# Nanobody design against holo-[acyl-carrier-protein] synthase

Target, holo-[acyl-carrier-protein] synthase from Alicyclobacillaceae: MSAEGETGVILGMGTDVVEIHRIRQAYERYGERLLLRVLAPGELAAAARMVEPRRIEYLAGRFAAKEALAKAAGMGLGRLRMAAVEVRLTPSGLTAVWLDAGMAQAFAGEAWHVSIAHGRTVAVATAIRERRDGAETSGRART

Starting nanobody (numbered sequentially along the chain): QVQLVESGGGLVQPGRSLRLSCAASGYPIELGFVAWYRQAPGKQRELVASINYHGITKYADSVKGRFTISRDNGKNTVYLQMNSLKPEDTAVYYCNVPNIDYWGQGTQVTVSS

In silico complex, binder last:
Amino acid sequence: MSAEGETGVILGMGTDVVEIHRIRQAYERYGERLLLRVLAPGELAAAARMVEPRRIEYLAGRFAAKEALAKAAGMGLGRLRMAAVEVRLTPSGLTAVWLDAGMAQAFAGEAWHVSIAHGRTVAVATAIRERRDGAETSGRART
Amino acid sequence: QVQLVESGGGLVQPGRSLRLSCAASGYPIELGFVAWYRQAPGKQRELVASINYHGITKYADSVKGRFTISRDNGKNTVYLQMNSLKPEDTAVYYCNVPNIDYWGQGTQVTVSS
Repeated sequence: MSAEGETGVILGMGTDVVEIHRIRQAYERYGERLLLRVLAPGELAAAARMVEPRRIEYLAGRFAAKEALAKAAGMGLGRLRMAAVEVRLTPSGLTAVWLDAGMAQAFAGEAWHVSIAHGRTVAVATAIRERRDGAETSGRART
Repeated sequence: QVQLVESGGGLVQPGRSLRLSCAASGYPIELGFVAWYRQAPGKQRELVASINYHGITKYADSVKGRFTISRDNGKNTVYLQMNSLKPEDTAVYYCNVPNIDYWGQGTQVTVSS
């Protein structure tokens, strides 16, 4: 279901793929410290209610999503602090919530779209960064 | 707690080689973006080499063909092999993991005749 009449400018896009095995191995060595480095507080709460293997799959998906978000943001040299962005489910799908005040201000007025998929061995994510401009929407009433 | 410890610096003659190490504890280096930076006295810190989560490497033009970044996941360590060293390579070299905003303390490399 598209939002008919809305227009925007795509400012960036990113895709990333992560092997779930690599996440599992790191989790076996670092445990909760890995979760704290990758997951925002809301995501930590969600992960706490999961059992394996779902928790590892969730962590892998979020890792891939945050790598994809960093690419879509145009951030060089791995500058995204993963725990400072939450990938949050909304009625229209997954979005990014920027918990760092500077990033939230820098991305004000932008929409972020995230999609995550899992296969047996990999998690893949795509992120789209969009600036919405109500004055440019095709949904502007003519009647 | 996360720590990054650089080692391998020293005083060498032009044309010689050094290998720098960045040993990490408390963080799986294989899942991070790791970069080597250098800073000469009175100059801005500059990117020298980087390796990302996928193993893709990048180099500053001034070091291409002479320096090689690599990663040993078993030792949780990233290396910078520096060949054909020049006096212009003299600097303090820093290891950085931007994902967690963490820097090592640096290791001095001095290349002089």

All structures and binding outcomes here come from computer predictions, not from measurements.

## L31->R

The mutant L31->R, in CDR1, greatly reduced predicted binding relative to the starting design. The binder's leucine had rested against target residues I23, A26, L34 and F63, a hydrophobic patch formed by helices. With arginine there, no reliable binding pose emerged. A charged side chain is probably costly to bury in this patch, especially near the target's R22. The starting design remained the baseline.

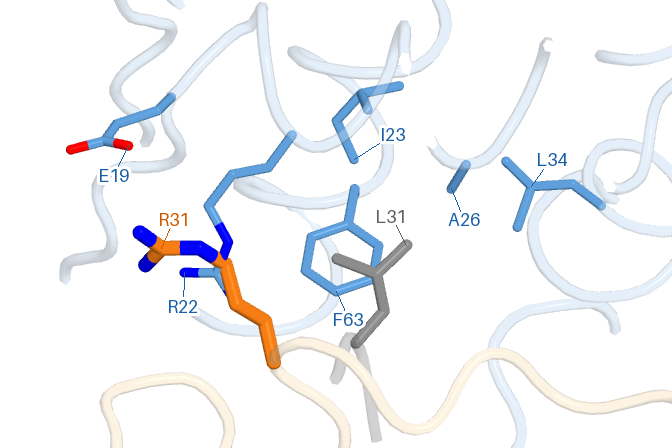
L31->R laid onto the earlier pose, with the old side chain gray, the new one orange, and target residues including I23, A26, L34 and F63 blue. Each close-up shows one of several predicted models, with close polar atoms joined by dashes; the text goes by what most predictions agree on, which may be fewer bonds.

## Y27->D/N99->V

Predicted binding fell sharply with Y27->D/N99->V, in CDR1 and CDR3. The binder's Y27 had lain against target R37, while its N99 had hydrogen-bonded to the backbone of target G78. Aspartate offers a charge complementary to arginine but lacks tyrosine's broad ring, and valine has no side-chain hydrogen-bonding group. Either loss could matter, but the mutant could not be placed on the target with confidence.

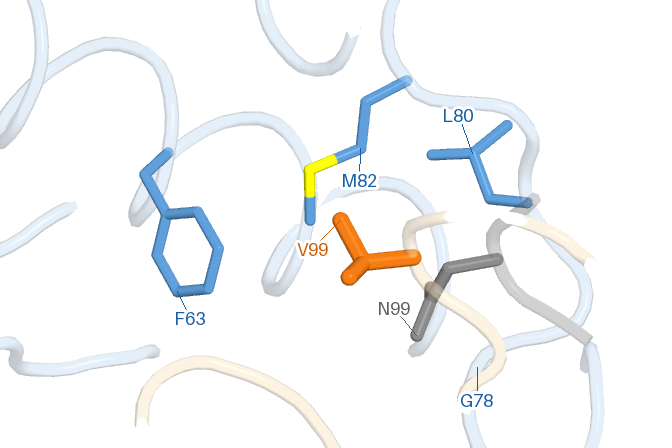
N99->V with target residues F63, G78, L80 and M82.

## F33->I/D101->Y

Combining F33->I in CDR1 with D101->Y in CDR3 reduced predicted binding. In the baseline, the binder's F33 covered target loop residues L77 and G78, and its D101 formed a salt bridge with target R81. Isoleucine stays hydrophobic but has a different shape, and tyrosine removes the negative charge. The modelled pose was uncertain, and the effects of the two changes could not be separated.

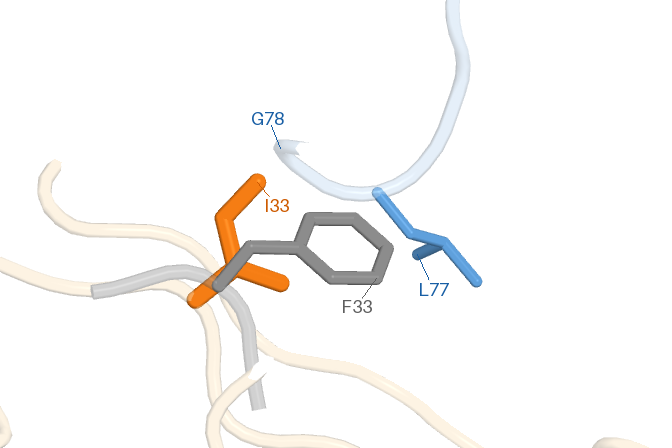
F33->I with target residues L77 and G78.

## L31->A/D101->H

L31->A/D101->H caused a large drop in predicted binding. Alanine is probably too short to cover the target patch around I23, L34 and F63, and histidine cannot replace aspartate as an acidic partner for target R81. With no dependable pose to inspect, either explanation remained possible.

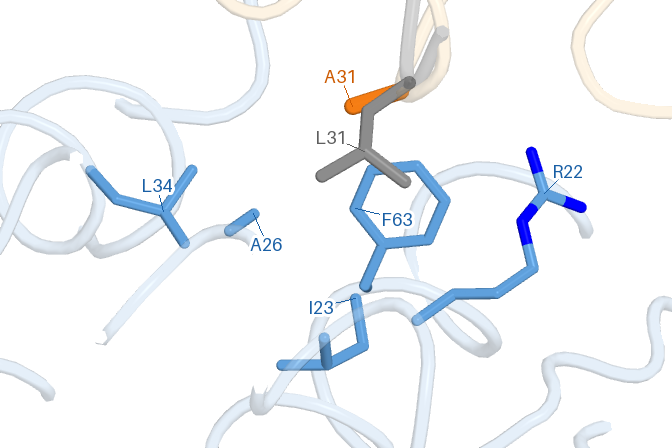
L31->A laid onto the earlier pose, with target residues R22, I23, A26, L34 and F63.

## N99->L

On its own, N99->L strongly reduced predicted binding and left the pose unresolved. Leucine is about the size of asparagine, but its side chain cannot hydrogen-bond to the backbone of target G78. Together with the valine mutant, this suggested that position 99 faces a site that needs a polar partner.

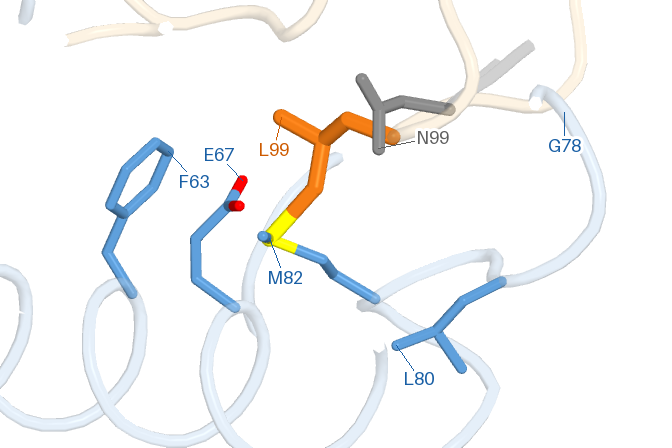
N99->L with target residues F63, E67, G78, L80 and M82.

## Y53->H/N99->R

Predicted binding was greatly improved by Y53->H/N99->R, in CDR2 and CDR3, and this mutant became the baseline. The binder's H53 preserved tyrosine's backbone hydrogen bond to target R22 and its contact with F63. It also touched target E67 and hydrogen-bonded to D16, on a strand.

The binder's R99 still hydrogen-bonded to the backbone of target G78, but now formed a salt bridge with E67 as well. It lay against target M82, and its main-chain hydrogen bond switched from G78 to M82. Arginine's length and charge plausibly let it link the target's loop to the acidic residue on the helix.

Nearby, the binder's H54 and P98 gained hydrogen bonds to the backbones of target V17 and L80, respectively. Framework R71 also no longer sat near the like-charged target R22. Because both changes arrived together, neither can take sole credit.

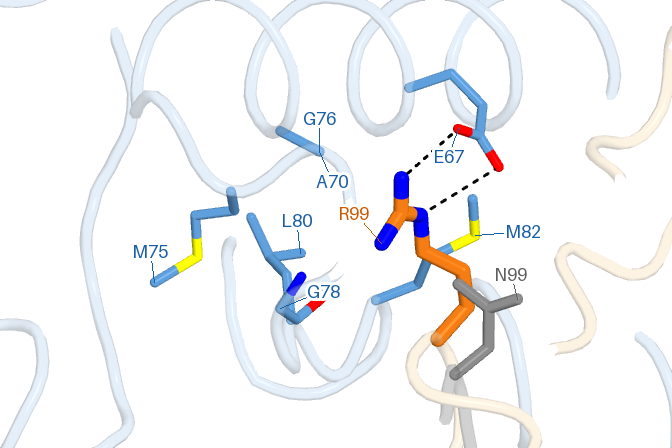
N99->R with target residues including E67, G76, G78, L80 and M82.

## G32->A

G32->A, in CDR1, improved predicted binding and was carried forward. Neither glycine nor alanine made a persistent contact with the target, so the contacts do not explain the gain. Alanine allows fewer backbone conformations and may have steadied the loop between the binder's L31 and F33.

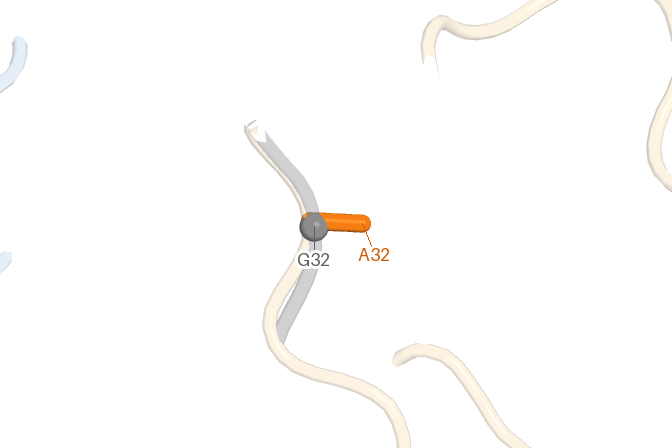
G32->A, with no target residue near enough to be drawn.

## F33->G/S50->A

With F33->G/S50->A, in CDR1 and CDR2, predicted binding was much reduced. The binder's F33 had been covering target G76 and L77, and glycine made no lasting contact in its place. A50 sat more snugly against target L77 than serine had, and framework Y37 gained a hydrogen bond to target R79. However, the binder's R99 lost its hydrogen bond to target G76 and its close packing against E67. Removing the ring probably left the target loop less well supported, although the effect of A50 was not isolated.

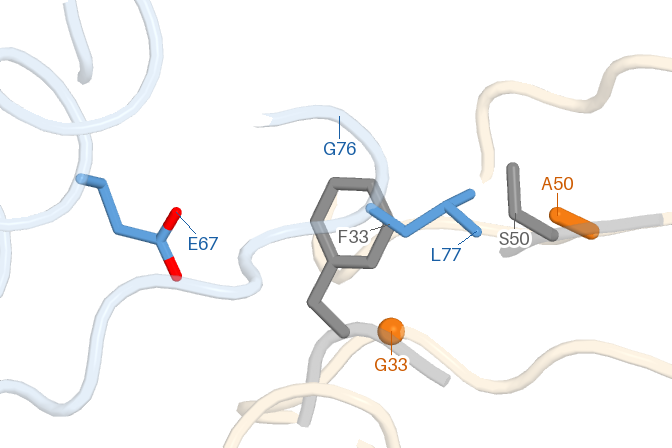
F33->G/S50->A with target residues E67, G76 and L77.

## G26->L/P28->E/I100->V

The mutant G26->L/P28->E/I100->V, spanning CDR1 and CDR3, lowered predicted binding steeply. The binder's P28 had nestled against target A26, Y30 and L34, its G26 had only grazed Y30 and R33, and its I100 had contacted R37. No trustworthy pose was obtained. Replacing a rigid, nonpolar proline with a charged residue on a largely hydrophobic surface is a plausible cause, but added bulk at 26 or a shorter side chain at 100 could also have contributed.

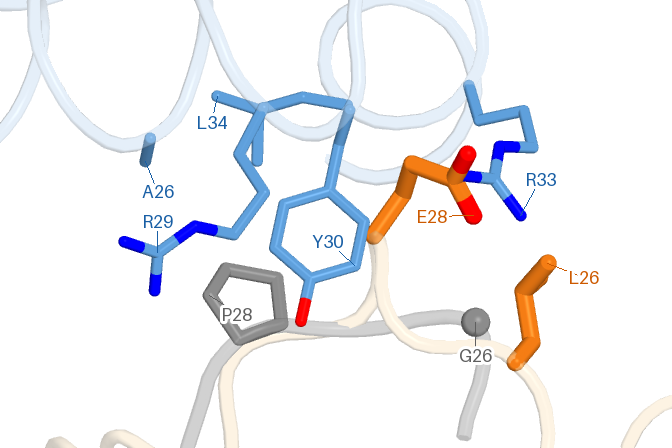
G26->L/P28->E laid onto the earlier pose, with target residues A26, R29, Y30, R33 and L34.

## R99->T/I100->Q

Changing adjacent CDR3 residues with R99->T/I100->Q greatly reduced predicted binding. The binder's T99 lay against target R79 and R81 and made a backbone hydrogen bond to R81, but the salt bridge to E67 and the bonds to G76, G78 and M82 were gone. Q100 did not maintain isoleucine's contact with target R37. Short, uncharged threonine seemed unable to stand in for arginine, though the loss at 100 may have shared the blame.

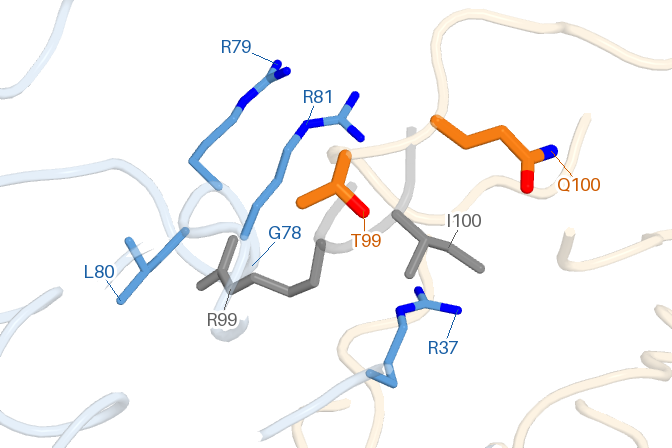
R99->T/I100->Q, with the old binder laid onto the new pose and target residues R37, G78, R79, L80 and R81.

## G26->A/Y27->T/D101->L

Predicted binding dropped heavily for G26->A/Y27->T/D101->L. The binder's A26, like glycine, only skimmed the target, and T27 merely brushed target Y30 and R37, whereas tyrosine had pressed against R37. In this baseline, the binder's D101 contacted target R79 and R81 and formed a salt bridge with R79. Leucine kept none of this. The binder's P28 also lost contact with target A26 and L34, so weakening on both the helix and loop sides probably contributed.

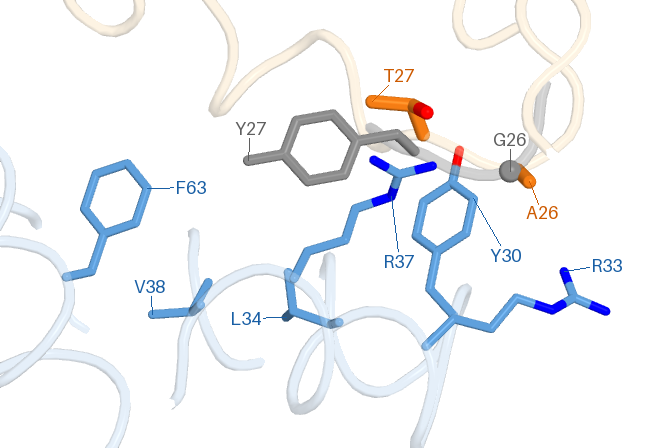
G26->A/Y27->T with target residues including Y30, R33, L34 and R37.

## G26->N/R99->A/I100->L

G26->N/R99->A/I100->L reduced predicted binding. The pose shifted, and the binder's N26 made a new hydrogen bond to target R33. A99 had a main-chain hydrogen bond with target G78 and touched R81, but could not reach E67. L100 lost the contact with target R37, and the binder's E30 lost its salt bridge to target R22. Any benefit from asparagine was apparently outweighed by these losses.

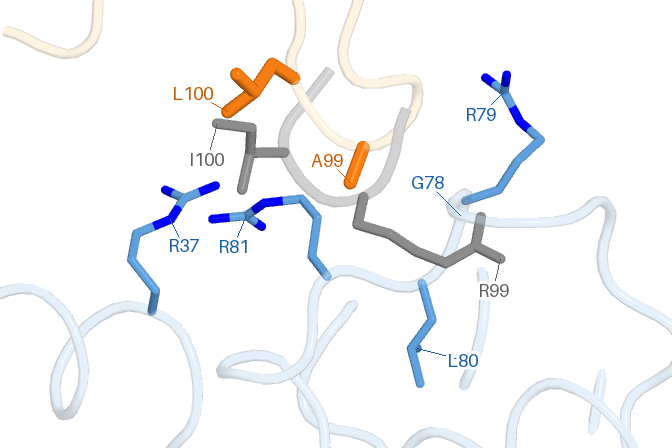
R99->A/I100->L, with the old binder laid onto the new pose and target residues R37, G78, R79, L80 and R81.

## Y27->R/L31->M/I100->L

A large reduction in predicted binding followed Y27->R/L31->M/I100->L. The binder's Y27 and I100 had both leaned on target R37, so an arginine at 27 may have been repelled. Methionine at 31 remains hydrophobic but is more flexible than leucine and might fit target I23, A26 and F63 less well. The model gave no convincing pose with which to check either idea.

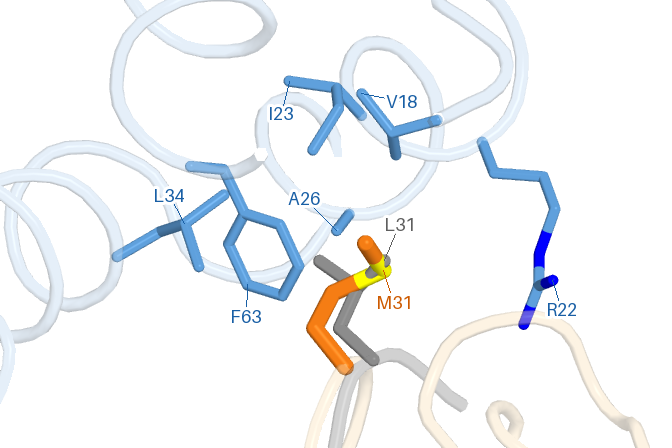
L31->M with target residues including R22, I23, A26, L34 and F63.

## I29->V/T57->I/P98->V

I29->V/T57->I/P98->V, with a change in each CDR, improved predicted binding and became the baseline. The binder's P98 had been only loosely touching the target loop from L77 to R81, whereas V98 settled against L77, a natural hydrophobic partner. Positions 29 and 57 made no sustained target contact before or after. In CDR1, the binder's Y27 gained contact with target L34, and its E30 came to rest against target R22. V98 offers the most direct explanation, but indirect effects of the other changes cannot be excluded.

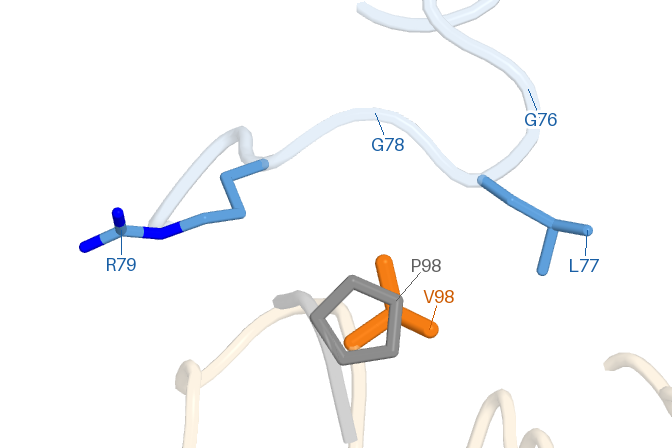
P98->V with target residues G76, L77, G78 and R79.

## R99->W

Predicted binding was strongly reduced by R99->W alone. The binder's tryptophan touched target K66, A70, L80, R81 and M82, but gave up the salt bridge to E67 and the hydrogen bonds to the loop backbone. The binder's P28 also came away from target A26 and L34. This single change supported the view that bulk cannot replace charge and hydrogen bonding at position 99.

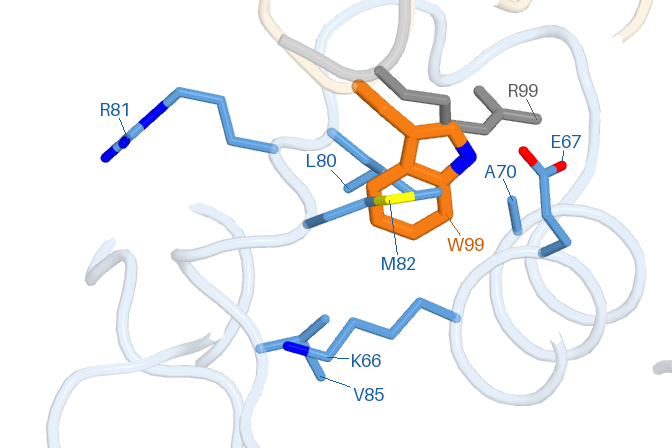
R99->W with target residues including K66, E67, A70, L80 and M82.

## H53->R

The change H53->R reduced predicted binding. The binder's arginine formed a salt bridge with target D16, hydrogen-bonded to the backbone of V17 and stayed against F63. However, histidine's backbone hydrogen bond to target R22 and its contact with E67 disappeared, and the binder's P28 and L31 lost some contact with the target helix. The longer side chain may have unsettled the fit of CDR1, costing more than the salt bridge provided.

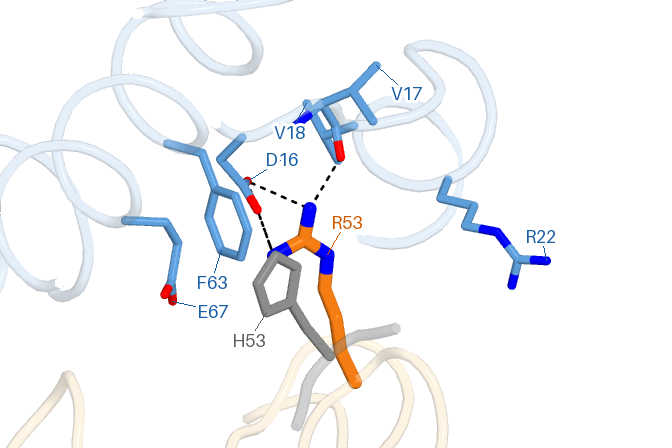
H53->R with target residues including D16, V17, R22, F63 and E67.

## Final design

The best design carried I29->V/G32->A/Y53->H/T57->I/P98->V/N99->R. Its predicted binding was greatly improved over the start, and its interface was modelled with confidence.

Final nanobody: QVQLVESGGGLVQPGRSLRLSCAASGYPVELAFVAWYRQAPGKQRELVASINHHGIIKYADSVKGRFTISRDNGKNTVYLQMNSLKPEDTAVYYCNVVRIDYWGQGTQVTVSS

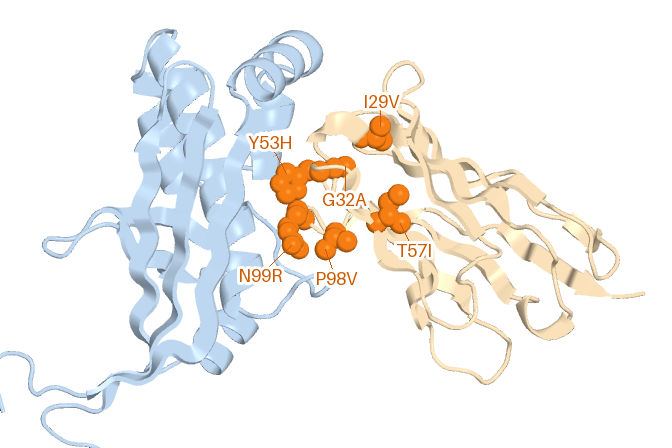
The final complex, with the target pale blue, the binder pale orange, and side chains that differ from the start as orange spheres.

## What the target wants from a binder

The predictions favored arginine at binder position 99, reaching target E67 while hydrogen-bonding to the loop backbone at G76 and G78. At position 53 they favored compact histidine over arginine, bonding to target D16 alongside the binder's H54.

They also favored hydrophobic cover in two places. The binder's Y27, P28 and L31 covered the target's helical surface around I23, A26, Y30, L34 and F63, while its F33, L47, S50 and V98 gathered around target L77. Alanine was preferred to glycine at 32, despite making no steady contact.

The target's arginines were met by acidic or bulky binder residues: E30 paired with R22, D101 paired with R79, and Y27 and I100 lay against R37. Binder positions 27, 28, 33, 100 and 101 were changed only in combination, so their individual importance is less certain, and E30 was never varied.

The predictions argued against placing arginine in the hydrophobic patch at 31, putting hydrophobic side chains at 99, and accepting a new salt bridge at the cost of the surrounding fit.